Side-chain changes in a nanobody against a Promicromonospora glycosylase family protein

The target was a DNA-3-methyladenine glycosylase 2 family protein from Promicromonospora, possibly a single domain of it.

Target sequence: MSDAPAVTPTPTWGEVFPWFREVMAEDDAWYVGQVDSKTDIGIARLADAAVTRLKSLPVGRLFPAVRRVERLDELTWPKHRLLNALHRGGCFTGDDLSYMVIAEMLSWESVGPVIVKQILEVVALEEIRASTTR

Starting nanobody, numbered sequentially along the chain: EVQLVESGGGLVQPGGSLRLSCTTSTSLSSIVIMGWYRQAPGKQRELVASITNRGRTFYADSMKGRFTISRDNARNTVFLEMNNLTTEDTAVYYCNAIAPKDRYEFDDYWGQGTQVTVSS

Predicted complex (target, then binder):
């Protein structure tokens, strides 16, 4: 369209989350798919892998874009419980969350793998958003 | 860049103890997590223990409570106390740090490794 700005190609899952290739190498075909295809399934798989196989790593290591978020309440949370759990854990900024090791979050009172996965799904969506608005 | 220097490895008899040290070139408060990994001949490098900048510790299940990780912020040093060692603990032990690379990204930094040999 002659009046529209140039559109940056949608990145692939492997371009946005290169660490996922090392964890889920058997999914090479999925890795080359675009992040705007089957997004809900993809972020659920990423969050599950992070919690189950990479929980000794900080959130910012896996999802670097979160560190740029000035306040976590700027993100879209599907449930207030998720943001409340972060606030109780001392995470108010993206920088706070980026330094949080995933297993530390799992140790928080009333916070288990489901809550942490849901938090990481929001963070993964922010990573995708940041990669598409560059 | 974060530089890591390990020390404290050596030869020890089964049932013995060793204390490994890892000194960093930067403040431990700027490092998200410090860890010890080990690699025995013919095996993959595996996590032994790690400690966050908030002091929370993690241990691989195979360490069975024999190892203790700790930190001394004043000396920029992380320690691994290894007790009741067996020949299966023989490996090169590596210090690892995850720290900010730039405004947005973290990176891994590794020491050169220190040999631990458990032999009678």
């Amino acid at each position: 369209m002659s009046d529209a700005p140039a559109v940056t190609p949608t990145p692939t899952w492997g371009e946005v989350f290169p660490w996922f290739r090392e964890v889920m190498a058997e999914d090479d075909a999925w890795y080359v798919g675009q992040v705007d295809s089957k997004t809900d399934i993809g972020i659920a798989r990423l969050a599950d892998a992070a919690v189950t196989r990479l929980k000794s790593l900080p959130v910012g290591r896996l999802f670097p874009a979160v560190r740029r978020v000035e306040r976590l309440d700027e993100l879209t949370w599907p449930k207030h419980r998720l943001l409340n759990a972060l606030h109780r854990g001392g995470c108010f900024t993206g920088d706070d969350l980026s330094y949080m090791v995933i297993a530390e979050m799992l140790s928080w009172e009333s916070v288990g793998p489901v809550i942490v996965k849901q938090i990481l799904e929001v963070v993964a969506l922010e990573e995708i958003r940041a990669s598409t608005t560059r | 860049e974060v530089q890591l220097v390990e020390s404290g490895g050596g030869l020890v008899q089964p049932g013995g103890s060793l204390r490994l040290s890892c000194t960093t070139s930067t403040s431990l408060s700027s490092i998200v997590i410090m860890g010890w990994y080990r690699q025995a001949p013919g095996k993959q490098r595996e996590l032994v223990a790690s400690i966050t900048n908030r002091g929370r510790t993690f241990y691989a299940d195979s360490m069975k409570g024999r190892f203790t990780i700790s930190r001394d912020n004043a000396r920029n040093t992380v320690f691994l106390e290894m007790n009741n060692l067996t020949t299966e603990d023989t490996a090169v032990y590596y210090c690892n740090a995850i720290a900010p690379k730039d405004r947005y990204e973290f990176d891994d930094y590794w020491g050169q490794g220190t040999q631990v040999t458990v032999s009678s």

All structures and binding outcomes described here came from computational prediction, and none was measured.

The first variant combined Arg56Lys in the binder's CDR2 with Glu105Tyr in CDR3. Arg56 had rested against target Glu104, while Glu105 only grazed target Pro64 and Arg67. Here the pair raised predicted binding and became the best design so far. Lys56 stayed against Glu104, Tyr105 settled onto Pro64, and binder Phe58 gained contact with Glu104. Aromatic rings sit well against proline, which may have helped, but the credit could not be divided between the changes.

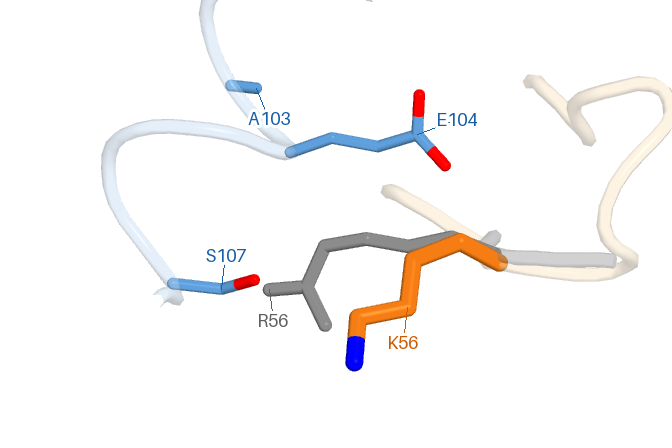
Arg56Lys near target Ala103, Glu104 and Ser107, with the old side chain gray, the new one orange and target residues blue. In every panel, a dashed line is a polar contact in that particular model; the text goes by what most predictions agree on, which may be fewer bonds.

Val32Trp changed a CDR1 residue that lay against target Pro58 and Tyr99. The way I saw it, this was a large loss for predicted binding. The binder could no longer be placed reliably, probably because the space that held a valine could not take an indole.

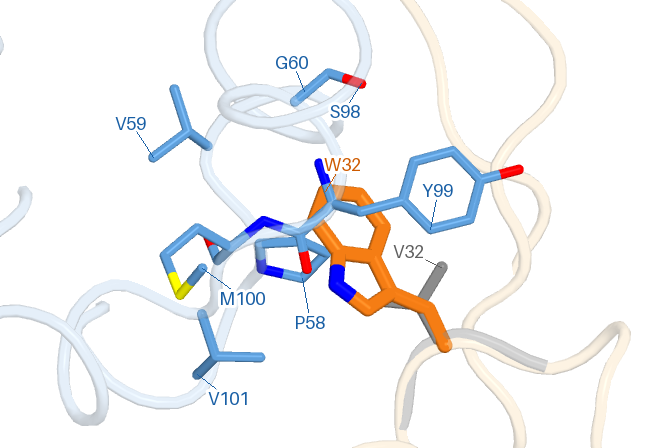
Val32Trp laid onto the earlier design's pose, near target Pro58, Tyr99 and Val101.

Thr52Ser altered a CDR2 residue that touched target Val101 and Glu104 and hydrogen-bonded to the latter. With this change, the binder's engagement was predicted to be impaired. Serine kept the hydrogen bond but lost the close fit against both residues, suggesting that threonine's methyl group mattered.

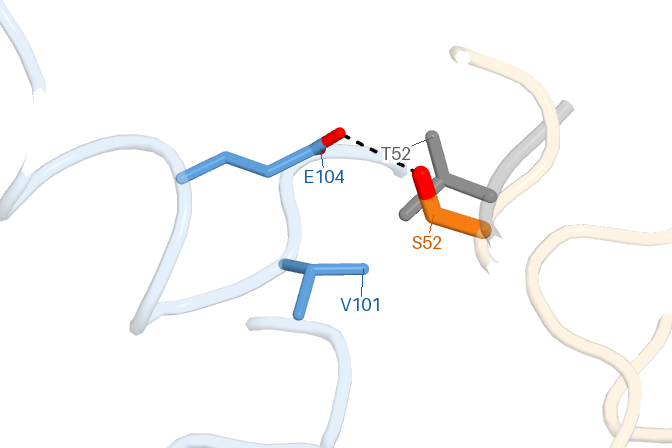
Thr52Ser beside target Val101 and Glu104.

Arg103Gln, in CDR3, replaced a residue that only brushed target Arg67. Predicted binding remained comparable, and the change was not kept. Gln103 hydrogen-bonded to Arg67 through its backbone, which requires no particular side chain.

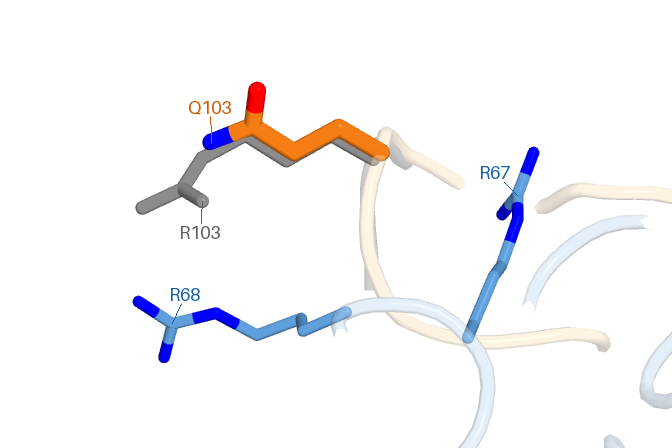
Arg103Gln near target Arg67 and Arg68.

Thr52Asp and Phe58Val came together in CDR2, where Thr52 met target Val101 and Glu104, and Phe58 covered target Ala103 and Glu104. The predicted verdict was that binding worsened. Asp52 still touched Val101 but put a negative charge close to Glu104, while Val58 contacted target Ser56 instead of its former partners. Charge repulsion, the missing ring or both could have been responsible.

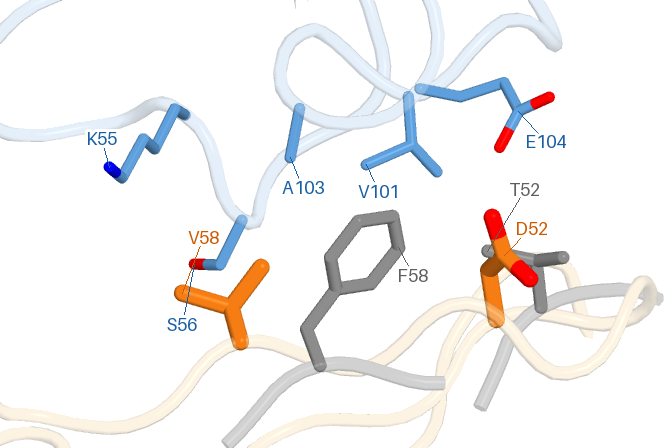
Phe58Val and Thr52Asp with target Lys55, Ser56, Val101, Ala103 and Glu104.

Phe58Arg replaced the same binder ring, over target Ala103 and Glu104, on its own. Here the change lowered predicted binding. Arg58 touched Ala103 and target Lys55 rather than pairing with Glu104. It had apparently traded a useful nonpolar surface for repulsion from the lysine.

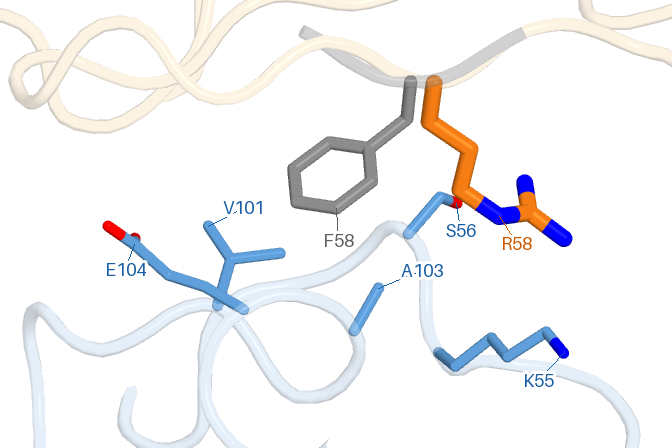
Phe58Arg among target Lys55, Ser56, Ala103 and Glu104.

Thr52Asp was next paired with Tyr104Met. Binder Thr52 had been hydrogen-bonded to target Glu104, and Tyr104, in CDR3, had lain along target Arg68. I read the pair as a loss for predicted binding. Met104 kept the Arg68 contact and binder Lys56 gained a salt bridge to Glu104, but Asp52 again sat near that carboxylate and binder Phe58 lost touch with it. I suspected the aspartate, though it was never tried alone.

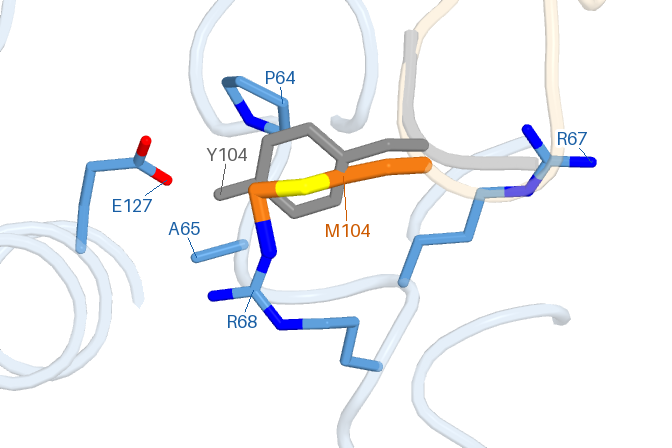
Tyr104Met near target Pro64, Arg67 and Arg68.

Pro100Asn and Arg103Leu changed two lightly engaged CDR3 residues: Pro100 skimmed target Arg67 and Tyr99, and Arg103 skimmed Arg67. Engagement was predicted to be preserved, and neither change was adopted. Asn100 hydrogen-bonded to both target residues and Leu103 remained peripheral, while binder Asp102 lost its backbone hydrogen bond to Arg67. The gains and the loss may have cancelled.

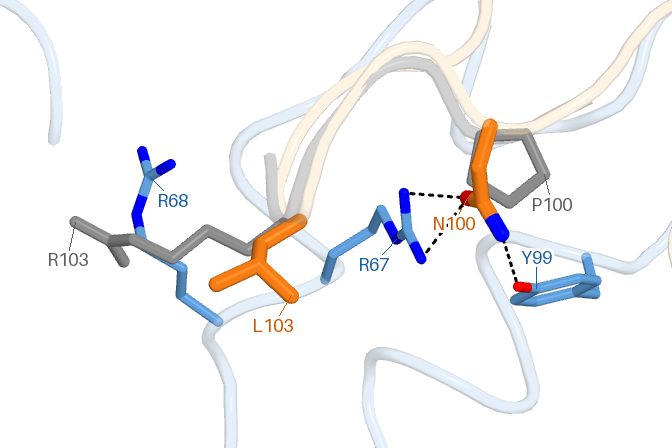
Pro100Asn and Arg103Leu with target Arg67, Arg68 and Tyr99.

Arg103Met came with Asp108Arg. Binder Arg103 had little contact with target Arg67, whereas Asp108, late in CDR3, formed a salt bridge with target Arg61. Predicted binding deteriorated sharply, and no dependable arrangement of the complex emerged. Since position 103 had tolerated other residues, the likelier cause was the charge reversal, which would set one arginine against another.

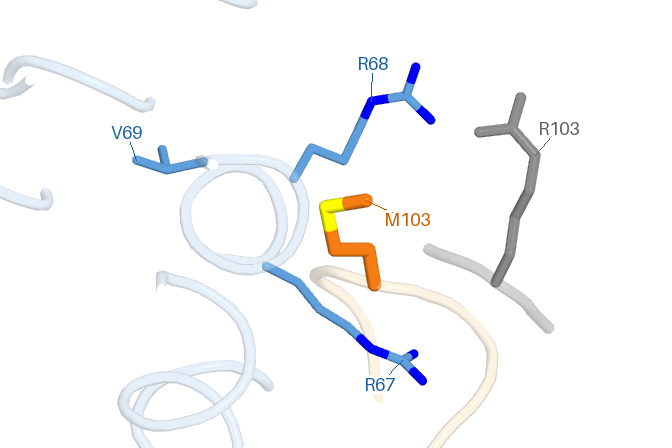
Arg103Met laid onto the earlier design's pose, near target Arg67, Arg68 and Val69.

Tyr104Phe removed the hydroxyl from the binder ring lying along target Arg68. The predicted verdict was steady binding, and tyrosine was retained. Phe104 made the same contact, so the hydroxyl seemed to contribute little.

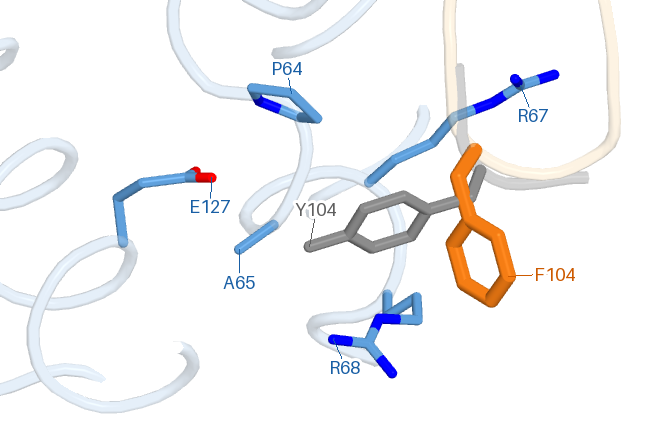
Tyr104Phe near target Pro64, Arg67 and Arg68.

Pro100Gln returned to the binder proline at the edge of target Arg67 and Tyr99. Here the change lowered predicted binding. Gln100 hydrogen-bonded to both and leaned against Arg67, so the contacts did not explain the result. Proline may have helped shape the loop, although asparagine had been tolerated alongside Arg103Leu.

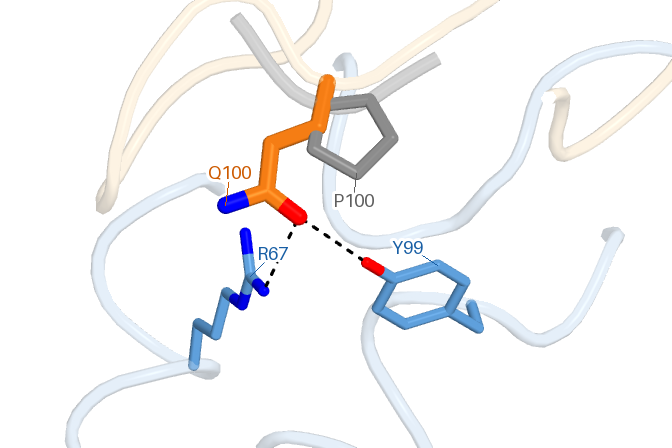
Pro100Gln beside target Arg67 and Tyr99.

Lys56Arg and Tyr105Asp altered the binder residues resting on target Glu104 and Pro64, respectively. To my eye, this was a major loss for predicted binding. The modelled binder had no trustworthy position, leaving no contacts to interpret. Arginine at 56 and an acid at 105 closely resembled the starting design, so the size of the drop was hard to explain.

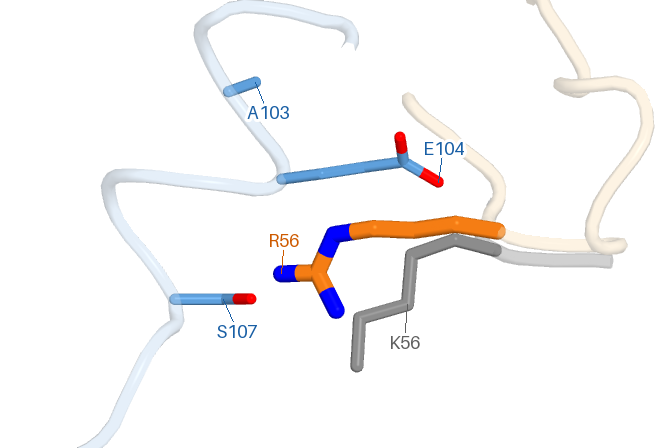
Lys56Arg near target Ala103, Glu104 and Ser107.

Tyr105Lys and Asp108Phe replaced the binder's ring on target Pro64 and its salt-bridge partner for target Arg61. Engagement was predicted to be impaired. Lys105 only grazed target Arg67, while Phe108 lay against target Leu57 and Arg61. That new nonpolar contact apparently could not make up for losing the ring and the ion pair together.

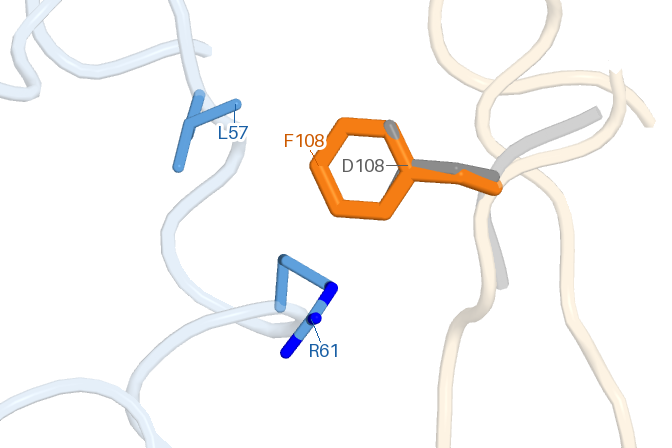
Asp108Phe with target Leu57 and Arg61.

Tyr105Asp was then tried alone, again replacing the binder ring over target Pro64. Predicted binding deteriorated, though less than when Lys56Arg accompanied it. Asp105 made only glancing contact with Pro64 and target Arg67. This supported the idea that covering the proline was worth more than offering a negative charge near the arginine.

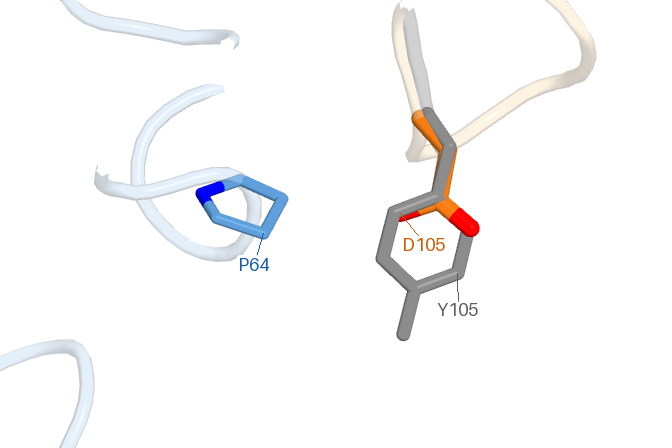
Tyr105Asp beside target Pro64.

Ile98Tyr and Tyr104Leu changed CDR3 residues that contacted target Pro58 and Arg68, respectively. The predicted verdict was that binding worsened greatly. No credible binding geometry was found. A tyrosine might have been too bulky beside Pro58, but the effect of Leu104 could not be separated out.

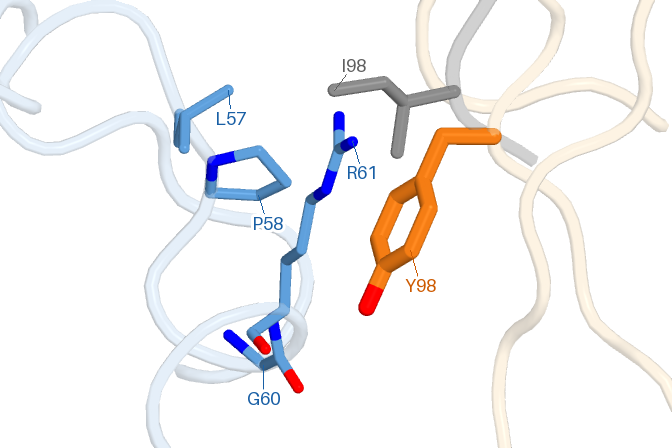
Ile98Tyr near target Leu57, Pro58, Gly60 and Arg61.

Thr52Gly and Tyr104His replaced the binder threonine at target Val101 and Glu104 and the ring along target Arg68. Here the pair lowered predicted binding substantially. His104 kept contact with Arg68 and added a hydrogen bond, and binder Pro100 settled against target Arg67. Gly52, however, made no consistent contact, and binder Phe58 lost Glu104. Given the serine result, removing the side chain at 52 seemed the more probable cause.

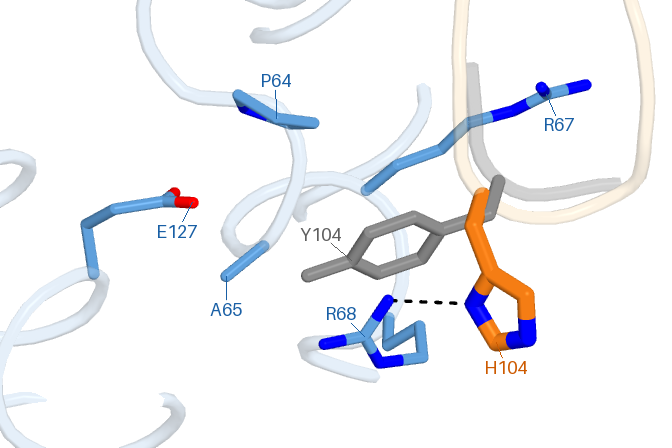
Tyr104His near target Pro64, Arg67 and Arg68.

Tyr104Gln came with Phe106Leu in CDR3. Tyr104 had touched target Arg68, while Phe106 sat among target Gly60, Arg61, Arg67, Ser98 and Tyr99. I took this as a gain for predicted binding, and it became the best design so far. Gln104 reached target Pro64 as well as Arg68. Leu106 kept Gly60, Arg61 and Tyr99, gave up Arg67 and Ser98, and added target Pro58. Elsewhere, binder Pro100 closed on Arg67, and binder Phe58 gained target Val101 as binder Ile33 lost it. The smaller side chains may have let the loop seat better, but neither change was tested alone.

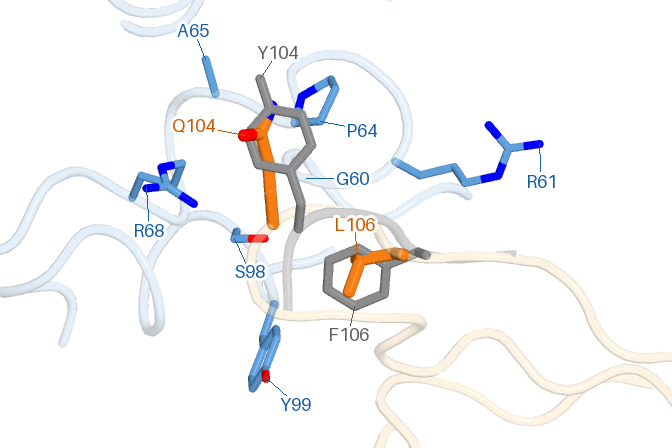
Phe106Leu and Tyr104Gln with target Gly60, Arg61, Pro64, Arg68 and Tyr99.

Lys56Phe, made on that new background, replaced the CDR2 lysine lying against target Glu104. Engagement was predicted to be enhanced, and the change was kept. Phe56 covered both target Ala103 and Glu104. Binder Phe58 shifted from target Val101 and Glu104 toward Lys55 and Ser56, binder Ile98 gained target Arg61, and binder Arg54 lost a hydrogen bond to the backbone of target Tyr99. Covering this helix with a ring seemed more useful than placing a positive charge at 56.

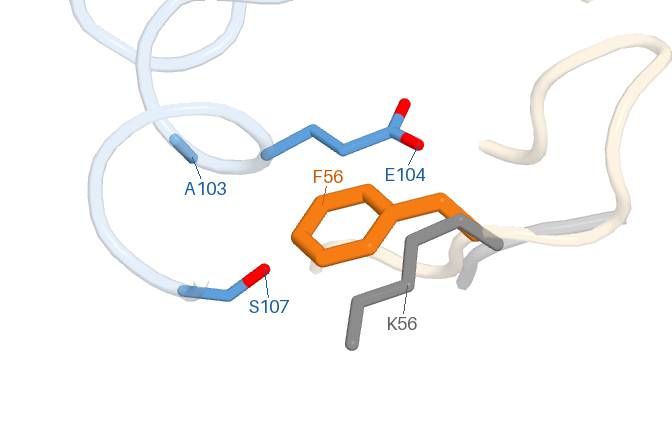
Lys56Phe near target Ala103, Glu104 and Ser107.

That variant was the best overall, differing from the start by Arg56Phe, Tyr104Gln, Glu105Tyr and Phe106Leu. It was predicted to bind far better than the starting nanobody, with a confidently modelled interface.

Final sequence: EVQLVESGGGLVQPGGSLRLSCTTSTSLSSIVIMGWYRQAPGKQRELVASITNRGFTFYADSMKGRFTISRDNARNTVFLEMNNLTTEDTAVYYCNAIAPKDRQYLDDYWGQGTQVTVSS

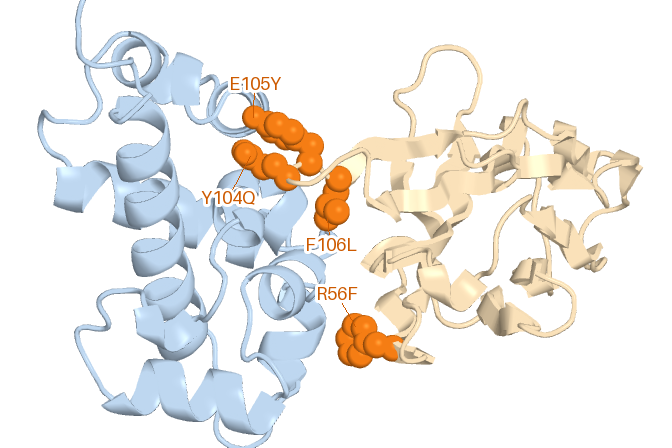
The whole final complex, with the target pale blue, the binder pale orange and side chains differing from the start as orange spheres.

Taken together, the predictions favored well-fitted nonpolar contacts supported by selected charge pairs. In CDR2, they favored threonine at 52 against target Val101, phenylalanine at 56 over target Ala103 and Glu104, and phenylalanine at 58 beside target Lys55, Ser56 and Ala103. Binder Arg54 lay against target Met100 and supplied the final salt bridge to Glu104.

Around target Pro58, Arg61 and Tyr99, the favored design used aliphatic side chains: binder Val32, Ile33, Ile98 and Leu106, with Asp108 paired to Arg61. Further along that helix, it placed binder Tyr105 on target Pro64 and Gln104 between Pro64 and Arg68, while binder Pro100 and the Asp102 backbone met target Arg67. Binder position 103 was permissive, and 104 did not need to be aromatic.

The predictions argued against tryptophan at binder position 32, a smaller side chain at 52, arginine at 58, glutamine at 100 and aspartate at 105. Less directly, because the changes came in pairs, they disfavored an acid at 52, tyrosine at 98 and loss of the acid at 108. Extra hydrogen bonds alone were no reliable route to better predicted binding.